The target is a lipase modulator from Lysobacter, possibly a single domain of it: MVVLVLGIGGTLGVAQWRQAAPPVAAATDRTDNPGTARGNPGVPEAWRNDPRVRAYRDRLAFQRDARLFARQAAGLDPAERARRAGRLASAIDHYERAGELSAGETLMLRIGLIRADDGDEATQVRRITDLVERYRAHARARNAAFLQAQRNDPAFNDYKHREARIVREVMAMTRIPGGLPRDTYLRQRLQQERQLAYADTH

The starting design is a 75-residue minibinder: NNREKLEEFADRAEDRESDGSEDPDIEEEFVKLFVHFLRNDDFDLAEELLEEFIRLFPGSFSSVFDLILDEFDQD

Structure prediction before any mutation:
């Protein structure tokens, strides 16, 4: 199971928020005031100026703008379309380098830009196919580098030995504690061990 | 099983292509499965699915593209 270890874009929400996301209800910040966020007197002043809140709002606005552009590009003149596509492409690059978009999110946003381009369908299909291949190749290279690093990491190798031992123990049990299904108990033991291993090595 | 889902789709899609009938359900099934693979970072299967769909229905990608964007936004 590689998901928990490689969960770069798929870690359960971690990469998307960086633990800096505020607990603030976004609906208050999105009230229909006429034209500016500074016209939203319901936002506490300390939250309005927090760099983490601004970064979060900027990213949400970017994602919304990119989705709208993908749907509305056909209605723009070519120069405006190209200018907006360029700004969005640069922002996608920025958020991808910062680790603030998952690979799947990034790929979908780039597909949207290709679709919005003034190319014919055959050209769009070719570009999207090449893009998916690039992400496949990138994912394979990342996985290979991760596996290489694991082979050389004594703490991770010790964790893998403990994991294998847990599997053998649980499969050898004649009675599972608490009457749980064996698979359920195994998953619980493995999850617990992963949490301990990463807490210790940090 | 995601590999099994791809194989089941490919079988149904080849049956529909052989029959010569257009079936909007096959486009919808492709869209849901493609987005599912992307959300799980399964780019190997996503590429295989995309290549199979383009091979079987070479004129259909434009019609499903907006559906792909819609599906990704909902999930």
């Amino acid at each position: 199971m590689v998901v928990l270890v490689l969960g770069i874009g798929g870690t359960l929400g971690v990469a998307q928020w960086r633990q800096a996301a505020p607990p603030v209800a976004a609906a208050t910040d999105r009230t229909d005031n006429p034209g500016t966020a500074r016209g939203n007197p319901g936002v506490p002043e300390a939250w309005r100026n927090d760099p983490r809140v601004r970064a979060y709002r900027d990213r949400l606005a970017f994602q919304r703008d990119a989705r709208l552009f993908a749907r509305q590009a056909a209605g723009l003149d070519p120069a405006e379309r190209a200018r907006r596509a360029g700004r969005l492409a640069s922002a996608i690059d920025h958020y991808e380098r910062a680790g603030e978009l998952s690979a799947g999110e990034t790929l979908m946003l780039r597909i949207g830009l290709i679709r919005a381009d003034d190319g014919d369908e055959a050209t769009q299909v070719r570009r999207i196919t090449d893009l998916v291949e690039r992400y496949r190749a990138h994912a394979r290279a990342r996985n290979a580098a991760f596996l290489q690093a694991q082979r050389n990491d004594p703490a991770f190798n010790d964790y893998k030995h403990r994991e294998a031992r847990i599997v053998r123990e649980v499969m050898a049990m004649t009675r599972i504690p608490g009457g749980l299904p064996r698979d359920t108990y195994l998953r619980q033991r493995l999850q617990q061990e992963r949490q301990l291993a990463y807490a210790d090595t940090h | 099983n995601n590999r099994e889902k791809l194989e089941e789709f490919a079988d149904r899609a080849e049956d529909r292509e052989s029959d010569g009938s257009e079936d909007p359900d096959i486009e919808e099934e492709f869209v849901k499965l493609f987005v599912h693979f992307l959300r799980n970072d399964d780019f190997d299967l996503a590429e295989e699915l995309l290549e199979e769909f383009i091979r079987l229905f070479p004129g259909s990608f434009s019609s499903v593209f907006d559906l792909i964007l819609d599906e990704f936004d909902q999930d």

The site is a helical surface where the target's L107, M108, I111, V125, I128 and V132 form a greasy patch, bordered by charged residues including R115, E121, E133 and R136. The binder meets it mainly with helices 2, 3 and 4. All structures and binding effects here come from computer prediction, not from the bench.

## Mutant 1: L69I

Q: Would L69I hurt the binder's grip on the target?

A: Yes, it is predicted to weaken binding. The binder's L69, on helix 4, only grazes the target's A70, R71, M108 and G112. With isoleucine the model cannot place the binder reliably, which such faint contacts don't explain.

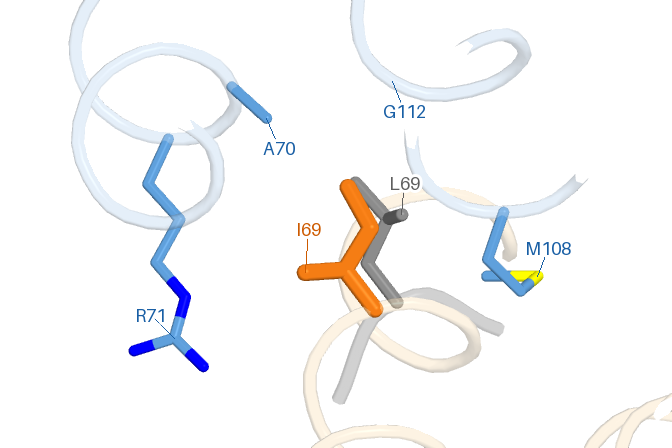
L69I near the target's A70, R71, M108 and G112, with the old side chain gray, the new one orange and target residues blue. Each close-up shows one of several predicted models, with close polar atoms joined by dashes; the description keeps to bonds found in a majority of the models.

## Mutant 2: S62D

Q: Pick the word for S62D's binding: stronger or weaker?

A: Weaker, the model says. S62, on helix 4, hydrogen-bonds to the target's R115 and, through the backbone, to E121. Aspartate leaves the pose uncertain, perhaps because its negative charge repels E121.

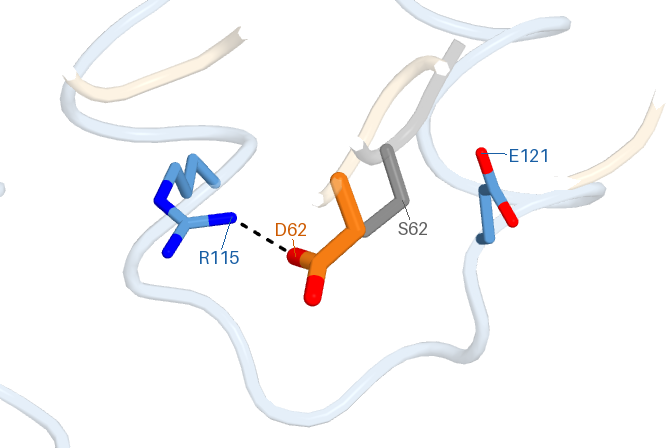
S62D beside the target's R115 and E121.

## Mutant 3: L50E

Q: Is L50E an upgrade over the best design so far?

A: No, it's a predicted downgrade. L50, on helix 3, lightly touches the target's I128, T129 and V132. Glutamate yields no trustworthy pose, and burying a charge against this largely nonpolar patch is probably costly.

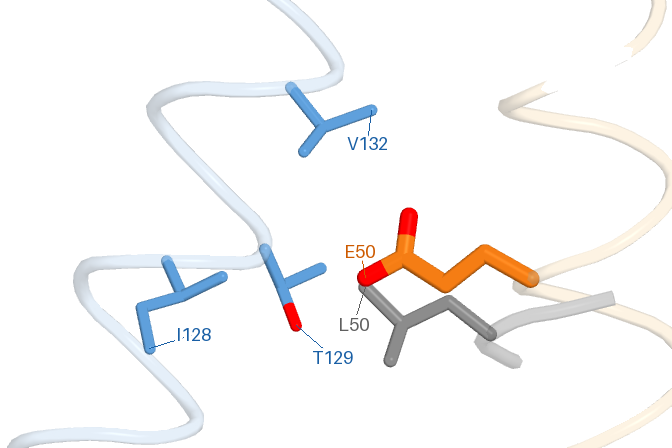
L50E facing the target's I128, T129 and V132.

## Mutant 4: F34P

Q: F34P: keep or toss?

A: Toss; computed binding worsens. F34, on helix 2, just brushes the target's V132, and the mutant has no dependable pose. Proline removes the aromatic ring and may also distort the helix.

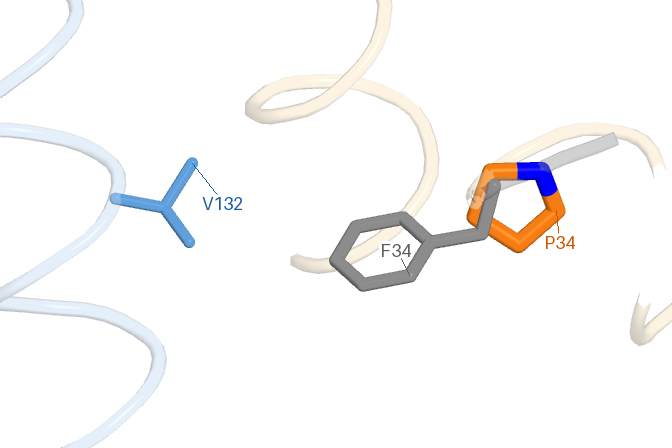
F34P near the target's V132, with the mutant overlaid on the earlier design's pose.

## Mutant 5: F72K

Q: Would F72K outcompete the best design so far?

A: No, it is expected to lose. F72, on helix 4, lies against the target's G104, E105 and M108. Lysine could in principle pair with E105, but no convincing complex emerges, suggesting that a broad ring matters more here.

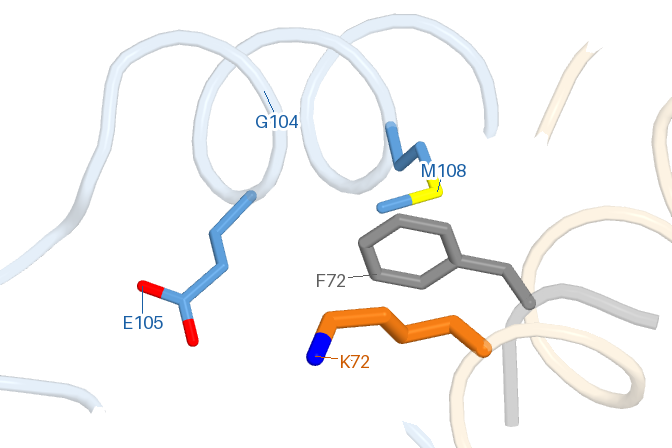
F72K by the target's G104, E105 and M108.

## Mutant 6: D41P

Q: I'm worried D41P might wreck binding. Should I be?

A: Yes, binding is predicted to worsen. D41 sits in a binder loop, skimming the target's A103 and G104. Proline makes the placement doubtful, possibly by constraining the loop that leads into helix 3.

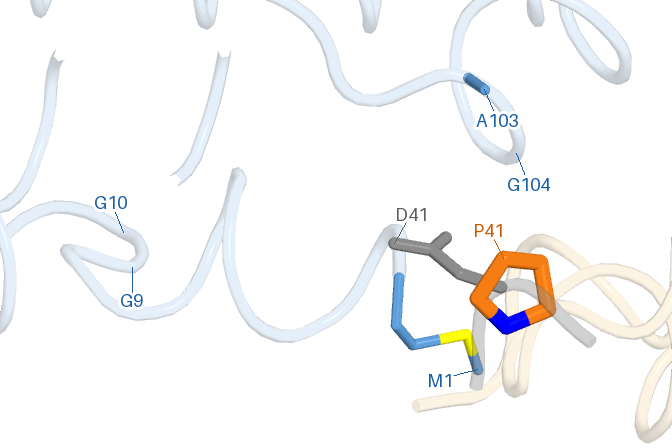
D41P with target residues including A103 and G104.

## Mutant 7: I68T

Q: Would I68T loosen the binder's hold?

A: No, predicted binding holds steady. On helix 4, threonine rests on the target's M108 just as isoleucine does, so a smaller, more polar residue seems tolerable. Elsewhere, the binder's S62 adds hydrogen bonds while its D73 loses a salt bridge to the target's R71. The starting design stays in place.

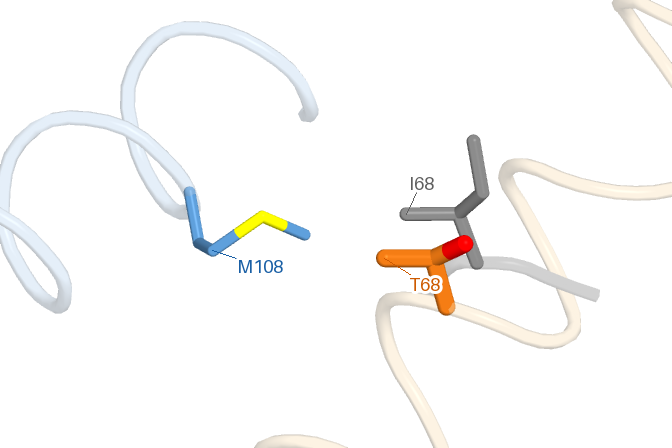
I68T against the target's M108.

## Mutant 8: E47Y

Q: Stronger or weaker with E47Y?

A: Much stronger, by prediction. E47, on helix 3, packs against the target's V132, E133 and R136, forming a salt bridge with R136 but sitting close to the like-charged E133. Tyrosine touches the same residues without either charge interaction. Relieving the repulsion and supplying a broad ring probably outweigh the lost bridge. The binder's L50 also gains contact with the target's T129, and its L69 with R115. E47Y is carried forward as the best design so far.

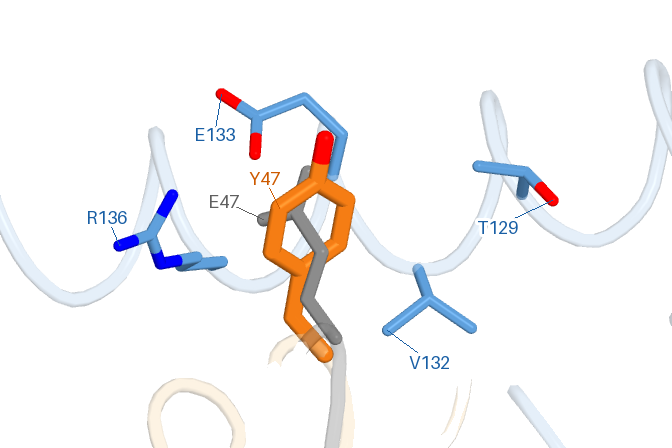
E47Y among the target's T129, V132, E133 and R136.

## Mutant 9: L50I

Q: Does L50I improve on the best design so far?

A: No, the model marks it down. The binder's L50 now nestles against the target's I128, T129 and V132, whereas isoleucine only grazes the first two. The pose shifts, and the binder's F61 loses I128. Shape appears to matter as well as greasiness.

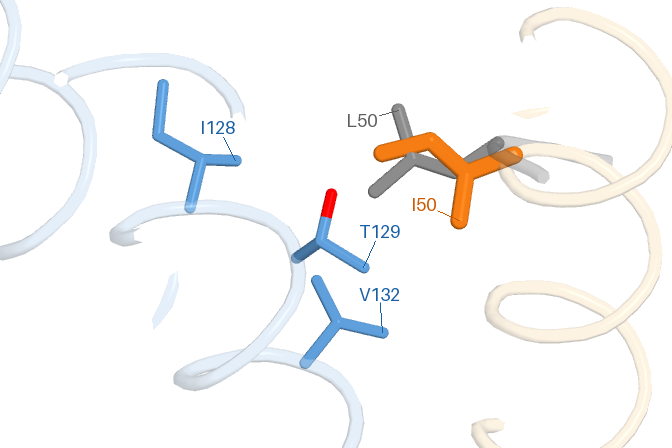
L50I next to the target's I128, T129 and V132.

## Mutant 10: S62N

Q: S62N: keep or toss, binding-wise?

A: Either, as predicted binding hardly changes. Asparagine keeps serine's packing and backbone hydrogen bond with the target's E121, and trades another hydrogen bond to E121 for one to R115. The binder's L69 loses contact with R115. This supports the idea that aspartate's trouble is its charge. Serine stays.

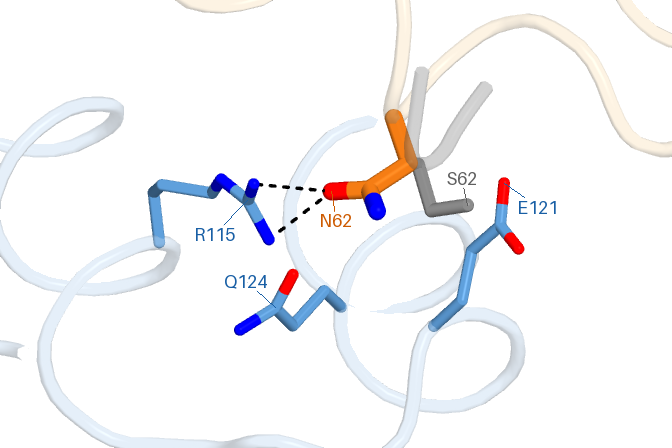
S62N near the target's R115, E121 and Q124.

## Mutant 11: L50F

Q: Would L50F beat the best design so far to the target?

A: No, it is predicted to lose. Phenylalanine retains the target's I128 and T129 but gives up V132, and the binder's L69 comes off R115. As with isoleucine, the missing V132 contact suggests leucine fits this spot better.

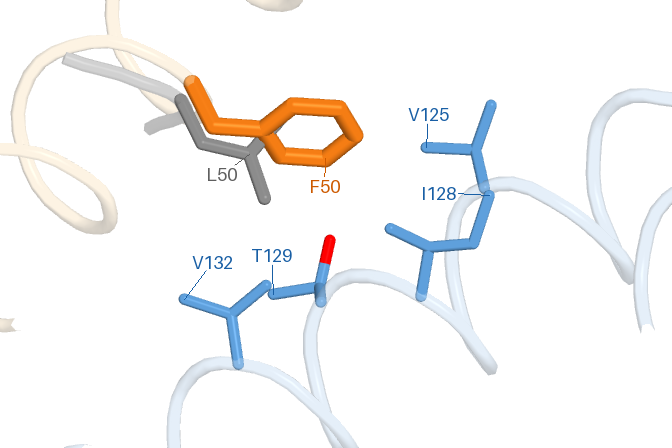
L50F facing the target's V125, I128, T129 and V132.

## Mutant 12: F34L

Q: Should I worry about F34L?

A: Yes, modelled binding is far worse. In this design the binder's F34 reaches the target's I111, while leucine makes no lasting contact. Other contacts reshuffle: the binder's F43, L50 and L69 each lose one, and D44 and Y47 each gain one. The ring may support the surrounding interface.

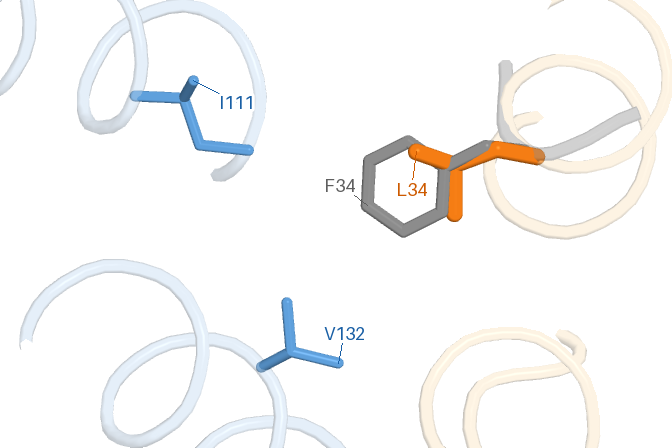
F34L near the target's I111 and V132.

## Mutant 13: F72W

Q: Would F72W hurt the binder's grip?

A: No, it is predicted to improve it. In the best design so far, F72 covers the target's E105 and M108, and tryptophan extends that to G104. Glycine has no side chain, which likely leaves room for the wider ring. The binder's S62 gains a backbone hydrogen bond to the target's R115, while L69 loses touch with it. F72W joins E47Y.

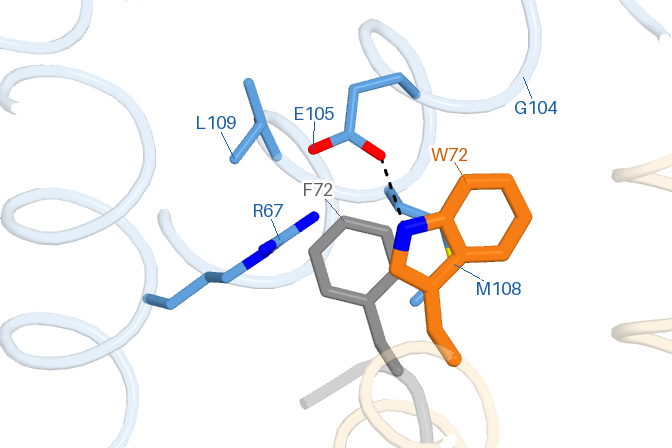
F72W with target residues including G104, E105 and M108.

## Mutant 14: F34Y

Q: Which word fits F34Y's binding: stronger or weaker?

A: Far weaker, according to the model. Both rings only brush the target's I111 and V132, so direct contacts don't explain the drop. The binder's L38 loses the target's L107, L50 loses T129, and F65 moves from I128 to I111 and G112. Perhaps the added hydroxyl fits poorly in these nonpolar surroundings and disturbs its neighbors.

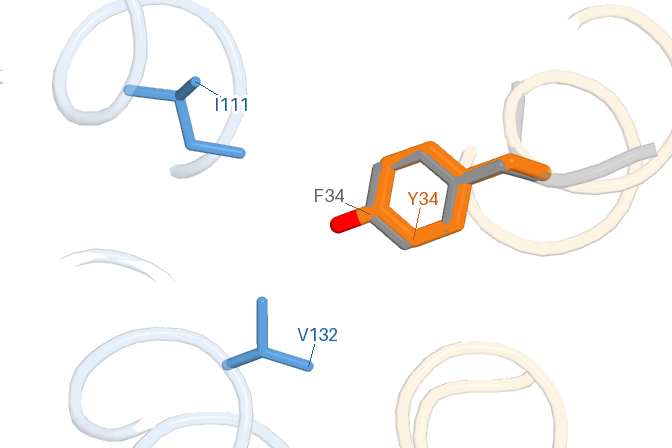
F34Y near the target's I111 and V132.

## Mutant 15: L69I

Q: Is L69I an upgrade with E47Y/F72W in place?

A: No, it's a sideways move in the prediction. Leucine contacts the target's G112, and isoleucine contacts R115 instead, so leucine stays. The same mutation fares worse in the starting design, which may mean that the improved interface is more forgiving.

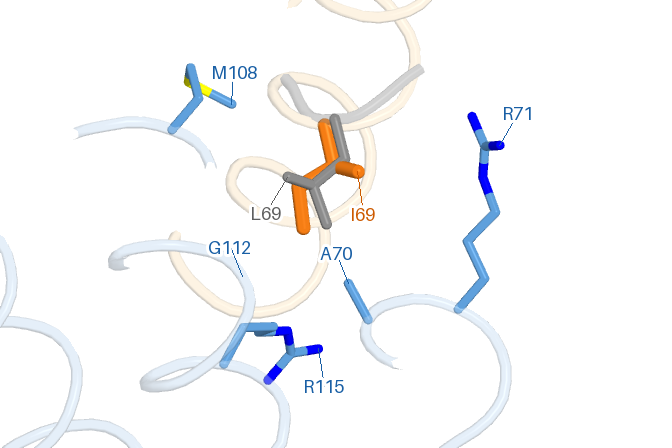
L69I with target residues including M108, G112 and R115.

## Mutant 16: L38V

Q: L38V: keep or toss?

A: Keep; predicted binding improves. L38, on helix 2, sits on the target's L107 and M108. Valine holds both and adds G104, while the binder's F34 gains M108 and its L69 gains I111. The shorter side chain may let the surfaces settle closer together.

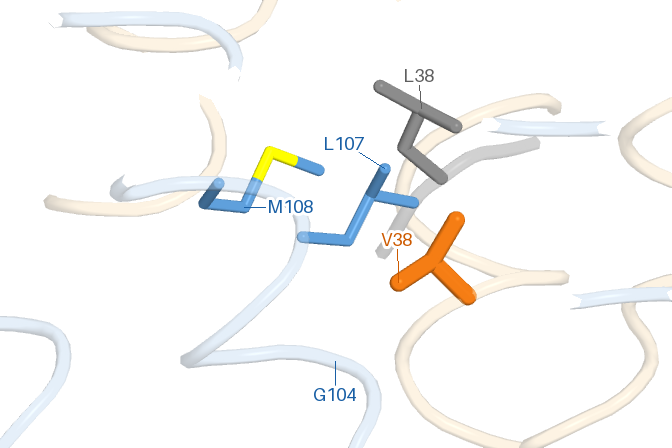
L38V against the target's G104, L107 and M108.

## What this target wants

The best design overall is L38V/E47Y/F72W, with a confidently modelled interface and far better predicted binding than the start.

Its sequence is: NNREKLEEFADRAEDRESDGSEDPDIEEEFVKLFVHFVRNDDFDLAYELLEEFIRLFPGSFSSVFDLILDEWDQD

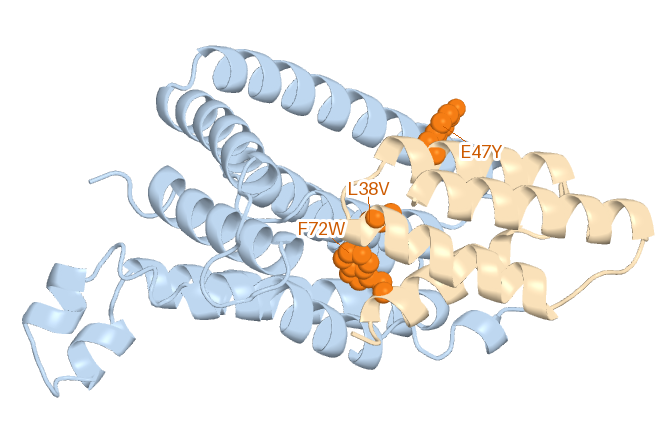
The whole final complex, with the target pale blue, the binder pale orange and the mutated side chains as orange spheres.

The predictions favor a closely fitted nonpolar center. Around the target's G104, L107 and M108, that means a compact valine at binder position 38 and a broad tryptophan at 72, which also hydrogen-bonds to E105. Phenylalanine at 34 and leucine at 50 outperform every replacement tried. The binder's F43, I54, F61 and F65 extend the packing, though none is tested by mutation, and positions 68 and 69 allow some latitude.

At the rim, the predictions favor tyrosine at binder position 47, against the target's V132, E133 and R136, and a neutral polar residue at 62. The binder's D44, D66 and D73, also untested, form salt bridges with target arginines. The predictions argue against acids beside the target's E121 or E133, charges at binder positions 50 and 72, and proline at 34 or 41.